The target is a CDI immunity protein domain-containing protein from Pseudomonadota, possibly a single domain of it.

Target sequence: MKNNIFLNLNKKSINNNHFVISIFFETIYQFETKDTLLECFKNITTTGHFGVIGAQYEKIDATRWIGDYEEVNGFEYIDKAPSIYFSVGDDFNPEELIIPINLAYHYFNIAISDFLIAHPEYQKKCKEIQKTYSQTNCSLHET

The site is mostly helical. It combines nonpolar side chains (Ile14, Phe19, Ile23, Phe31, Ile53) with the acidic Glu26, Glu32 and Glu95. The binder is a 64-residue miniprotein that meets it with two helices.

Starting design: MERLGSGELDFLLFLIFFLFTRAAQEYIRENADRLSDDEALETYNTARDLAQEVQERVTEEAAQ

Modelled complex:
């Protein structure tokens, strides 16, 4: 089995009681390819959704029916800021979390940095993806 | 017991990881008033290390 590489991410997310974030990244790293994990890192600023067995996220679209999220931890953020939904585990009994997208970009920046430390051969790809986080984060910071 | 296929093994390994880490999450939430941030992180890491140990045993048995 692969060693846990998300030491800095997990420290931040566990301290925020956002265990879903830790489980999400570790599931993808443990069970998917590195290229699939890079797609995960990239999609948050492009398509806004990503999914594999047992781990997914989607940005919450303002035009989407929000009744599906009412029982999810972090539902209160939908009215306060652009938000993103995470789900891990069994389709019937998932662990779910909603956080502001700006906080998700912060977590993704930590996660991709942890990945880069463990896999320095990916430096070019990771730096290109990280650049999109700061550009998008600047825009969302003002809201 | 029949040997697990590749997809069935991956799903079982995922379940082991998910169940151990969810149990840690529950424990930390129930004890949040008396756990420091470092103790909570250690609890999570202990659960994932135990899950990995079980995953390794299951993987070895499936290979036989």

All structures and outcomes here are computed predictions, and none has been tested experimentally.

The first mutant, Phe14→Glu in the binder's first helix, is predicted to bind more weakly. The phenylalanine lies against the target's Thr27, Phe31, Gly54 and Gly89, whereas glutamate reaches only Phe31 and Ile53. A charge is probably costly in this largely nonpolar patch.

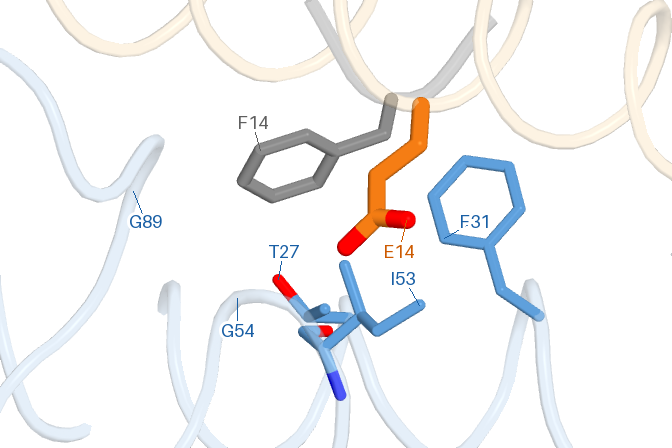
Phe14→Glu near target Thr27, Phe31, Ile53, Gly54 and Gly89, with the old side chain gray, the new one orange and target residues blue. Throughout, dashed lines are the polar contacts of just the one model drawn; some don't hold up in repeat predictions, and the text doesn't count them.

With Asp10→Arg, one turn earlier, the modelled interface improves. The aspartate only grazes target Phe31, while arginine rests against that ring and forms a salt bridge with target Glu32. Length and positive charge appear to outweigh a new close approach between the binder's Glu26 and the target's Glu95. This mutant becomes the working design.

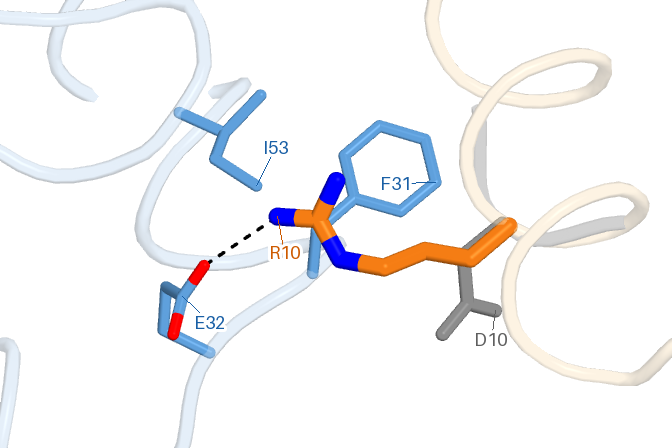
Asp10→Arg with target Phe31, Glu32 and Ile53.

Combining Asp37→Thr and Tyr44→Thr in the second helix makes the modelled interaction far weaker. In the working design, Asp37 touches target Asn15, and Tyr44 contacts target Ile14 and Ser22 and hydrogen-bonds to Glu26. The mutant cannot be placed reliably, so its contacts are unknown. Losing the tyrosine's reach is a plausible cause, but the two mutations cannot be separated.

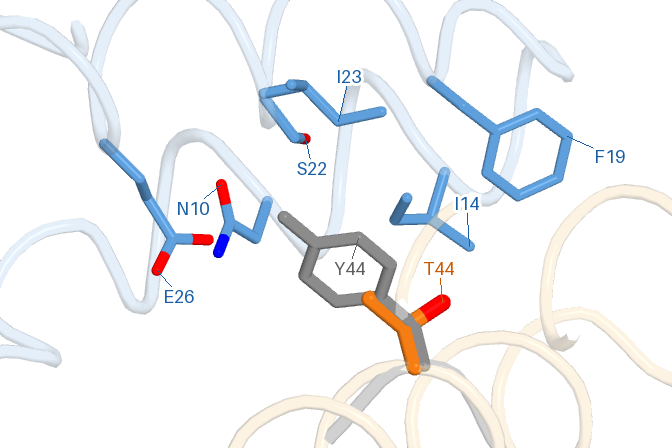
Tyr44→Thr, laid onto the earlier design's pose, with target Ile14, Ser22 and Glu26.

Phe17→Trp, in the first helix, is predicted to weaken binding. Phenylalanine sits against target Ile23 and Glu26. The larger indole keeps Glu26, reaches Phe31 and hydrogen-bonds to Thr27, but leaves Ile23, which may cost more than the additions repay.

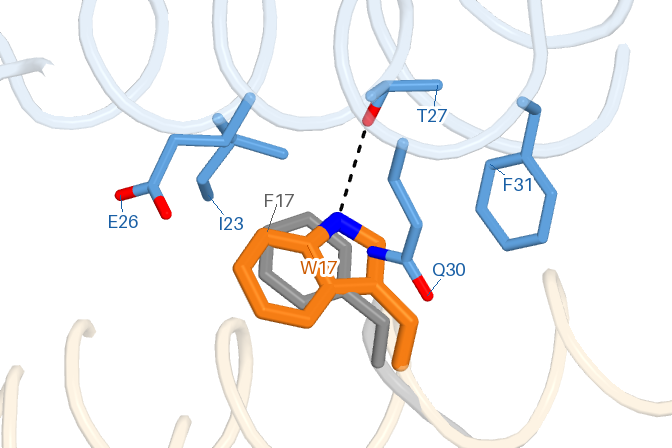
Phe17→Trp with target Ile23, Glu26, Thr27 and Phe31.

The mutant carrying Phe14→Met and Gln25→Arg is predicted to bind more tightly. Arg25 keeps the contact with target Phe19 and replaces a hydrogen bond to target Glu95 with a salt bridge. Met14 touches target Phe31 and Ile53, as glutamate did, but without a charge. The binder's Phe18 trades target Val88 and Glu95 for Ile23, Thr27 and Gly54, taking over some of Phe14's former partners. The binder's Glu26 also no longer crowds Glu95. Either mutation could be responsible, and both enter the working design.

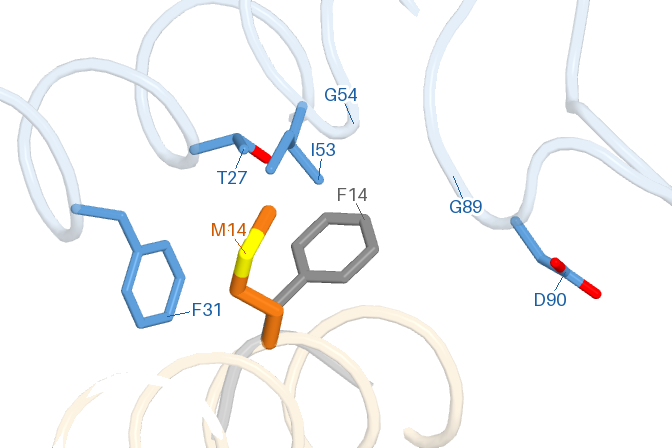
Phe14→Met with target Thr27, Phe31, Ile53, Gly54 and Gly89.

The modelled interface deteriorates with Asp37→Leu. Leucine keeps the aspartate's contact with target Asn15 and adds Lys11 and Ile14, while the binder's Tyr44 loses target Ser22. The contacts offer no clear explanation, although an acid may suit the neighborhood of Lys11 better than a hydrocarbon does.

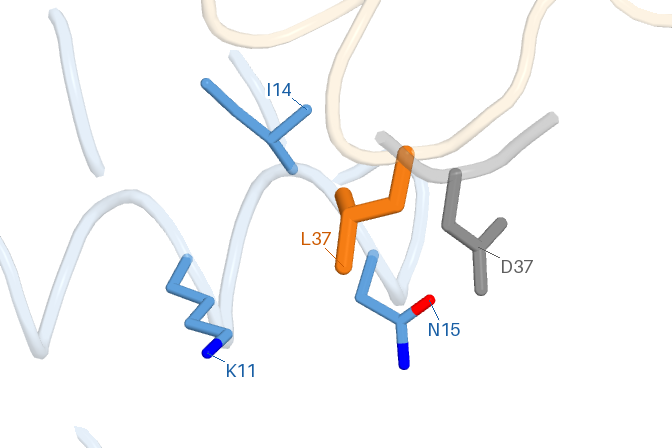
Asp37→Leu with target Lys11, Ile14 and Asn15.

Leu41→Ile together with Tyr44→Glu gives far weaker predicted binding. Leu41 lies against target Asn10, Lys11 and Ile14, but isoleucine makes no lasting contact. Glu44 merely brushes Ile14, loses the hydrogen bond to target Glu26 and could repel that acid. Farther away, binder Leu13 parts from target Phe31 and binder Gln55 from target Gln30, suggesting that the whole binder shifts.

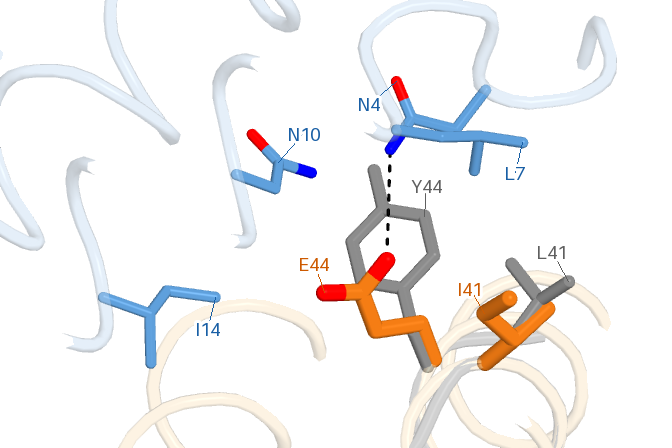
Tyr44→Glu and Leu41→Ile, with the old binder laid onto the new pose, near target Asn4, Leu7, Asn10 and Ile14.

Phe17→Trp, now alongside Met14 and Arg25, leaves predicted binding about the same. The indole again gains target Phe31 and the hydrogen bond to Thr27, and this time keeps Ile23 as well as Glu26. Retaining Ile23 may be why it is tolerated, but the working design keeps phenylalanine.

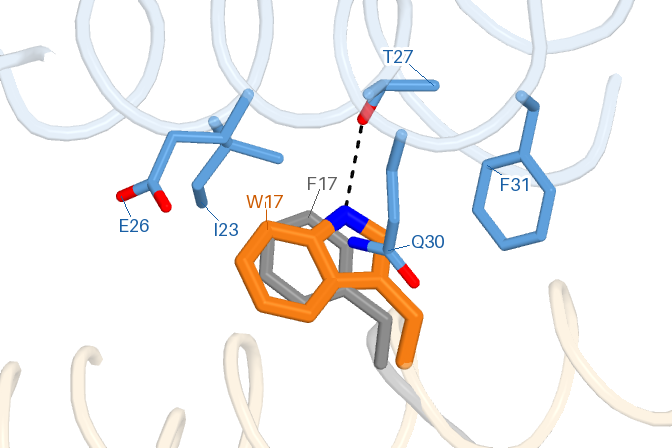
Phe17→Trp with target Ile23, Glu26, Thr27 and Phe31.

Asn45→Gln makes no real difference to the modelled interaction. This second-helix residue exchanges a glancing contact with target Asn4 for one with Leu7, as might be expected at the interface's edge. The mutation is not kept.

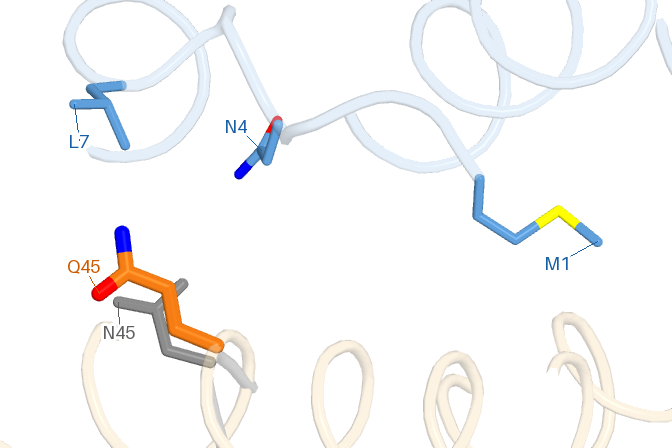
Asn45→Gln with target Met1, Asn4 and Leu7.

With Leu41→Met, the binder is predicted to bind more weakly. Methionine still meets target Asn10 and Lys11 but misses Ile14, and binder Tyr44 loses target Ser22. Leucine's branched tip probably fits this surface better than a flexible, unbranched chain.

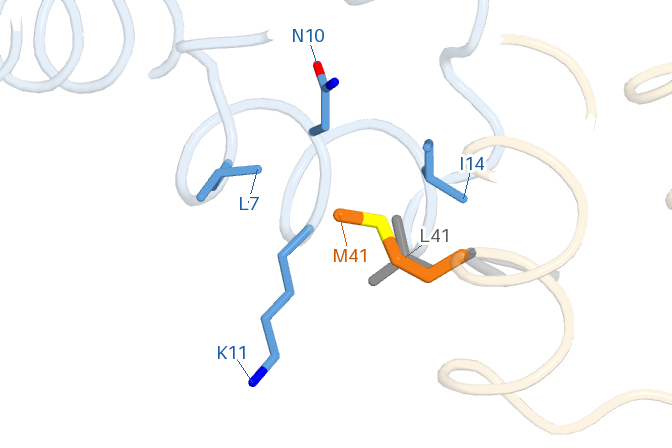
Leu41→Met with target Asn10, Lys11 and Ile14.

Pairing Arg22→Tyr with Asn45→Gln leaves the modelled interface essentially unchanged. Arg22, in the first helix, forms a salt bridge with target Glu95 and a hydrogen bond to the Asn93 backbone, whereas tyrosine only skims Glu95. Gln45 gains a hydrogen bond to target Asn4. That bond may compensate, or Arg25 may suffice to engage Glu95. Neither mutation is carried forward.

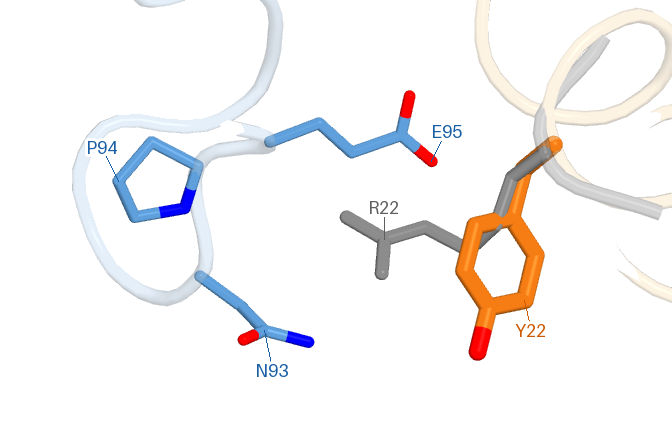
Arg22→Tyr with target Asn93, Pro94 and Glu95.

The modelled interaction gets stronger with Arg29→Gln. The arginine has no persistent partner on the target, while glutamine settles against target Phe19, which binder Arg25 and Ile28 also touch. A shorter, neutral side chain seems to cover this ring better, even though binder Tyr44 loses target Ser22. Gln29 joins the working design.

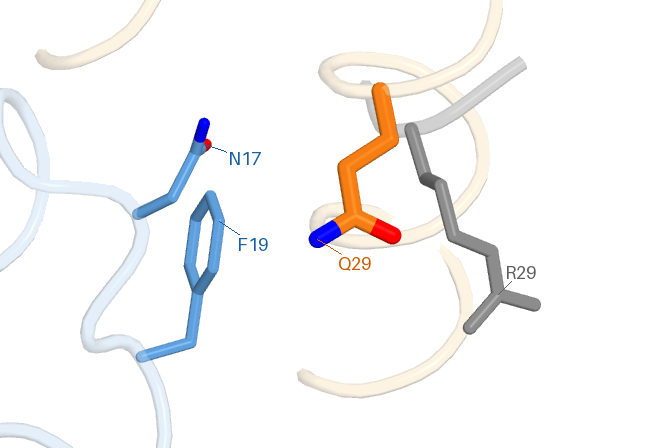
Arg29→Gln with target Asn17 and Phe19.

Introducing Phe17→Trp and Arg22→Tyr together weakens predicted binding. Trp17 gains target Phe31 and the Thr27 hydrogen bond but again leaves Ile23. Tyr22 hydrogen-bonds to the target backbone at Val88, Asn93 and Glu95, at the expense of arginine's salt bridge. Either loss could outweigh the new bonds.

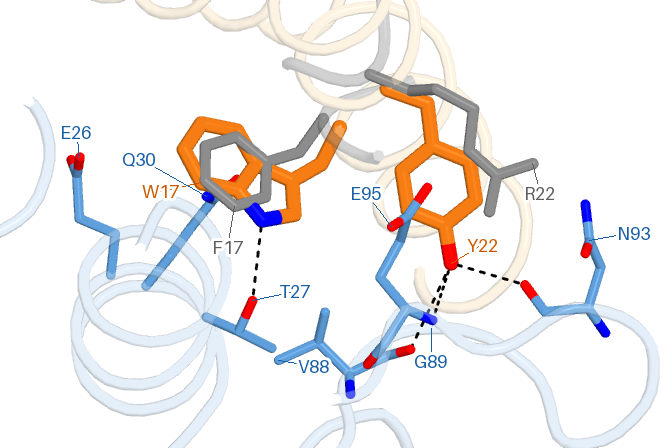
Arg22→Tyr and Phe17→Trp with target Glu26, Thr27, Val88, Asn93 and Glu95.

Phe17→Trp alone, on the design containing Gln29, has little effect on predicted binding and is not kept. The indole retains target Ile23 and Glu26 while adding Phe31 and the bond to Thr27. The preceding decline therefore seems to involve Tyr22, by itself or in combination with tryptophan.

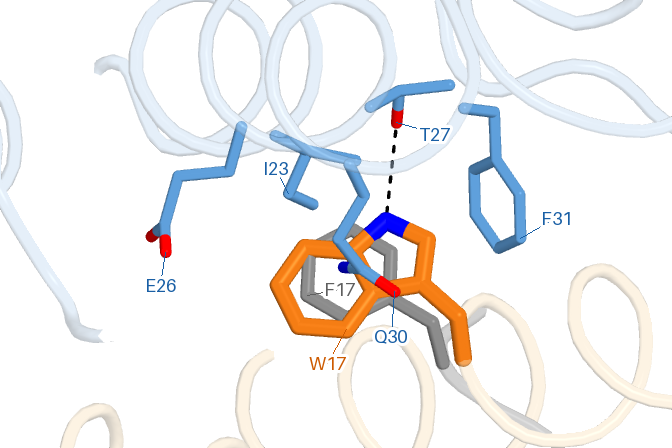
Phe17→Trp with target Ile23, Glu26, Thr27 and Phe31.

With Arg25→Phe and Arg48→Gln, the modelled interface deteriorates sharply. Phe25 touches target Phe19 and Glu95 but cannot form arginine's salt bridge. In the second helix, Arg48 contacts target Asn4 and pairs with Glu26, which glutamine hardly reaches. Removing positive charge opposite both acids is the likely cause, though each mutation's share is unknown.

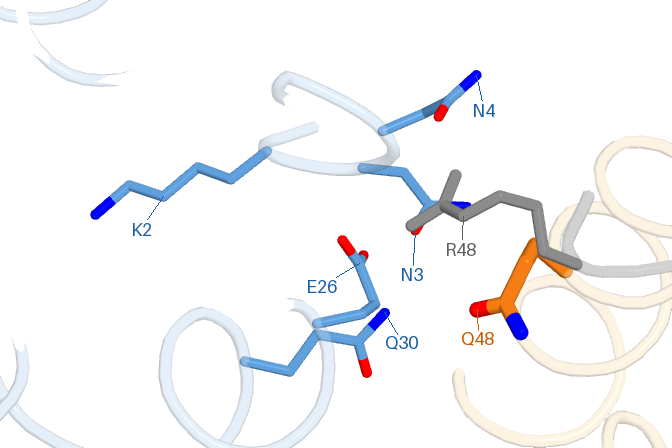
Arg48→Gln with target Asn4, Glu26 and Gln30.

The combination of Leu41→Met and Tyr44→Met is predicted to bind more weakly. Met41 keeps target Asn10, Lys11 and Ile14 here, so its drawback, if any, may lie in the quality of the fit. Met44 touches target Ile14 and Phe19 but gives up the hydrogen bond to Glu26. Since Met41 alone was already unfavorable, the decline cannot be assigned to the loss of tyrosine.

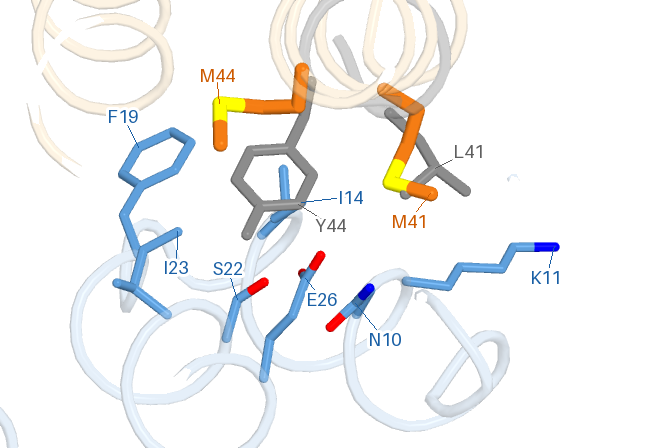
Tyr44→Met and Leu41→Met with target Asn10, Lys11, Ile14, Phe19 and Glu26.

The best design overall carries Asp10→Arg, Phe14→Met, Gln25→Arg and Arg29→Gln. It is predicted to bind far more tightly than the starting design, and its interface is modelled with confidence.

Final design: MERLGSGELRFLLMLIFFLFTRAAREYIQENADRLSDDEALETYNTARDLAQEVQERVTEEAAQ

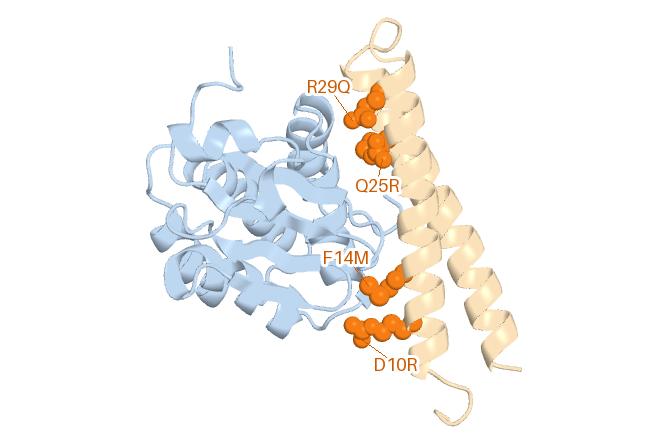
The final complex, with the target pale blue, the binder pale orange and side chains that differ from the start as orange spheres.

The predictions favor a binder with a nonpolar center and arginines facing the target's acids: Arg10 at Glu32, Arg48 at Glu26, and Arg25 and Arg22 at Glu95. Arg10 has the most direct support, while Arg22 is sometimes replaceable. In the center, binder Leu13, Met14, Phe17 and Phe18 cover target Ile23, Phe31 and Ile53. Position 14 should stay nonpolar, and tryptophan at 17 is at best neutral, and only when it keeps Ile23. Beside target Phe19, glutamine is favored over arginine at binder position 29.

On the second helix, the predictions favor keeping Asp37, Leu41 and Tyr44. The tyrosine spans target Ile14 and Glu26, and every mutant lacking it fares worse, though each carries another mutation too. Avoid glutamate at 14, leucine at 37, methionine at 41 and the joint removal of Arg25 and Arg48. Extra contacts or hydrogen bonds alone do not reliably improve the modelled interface.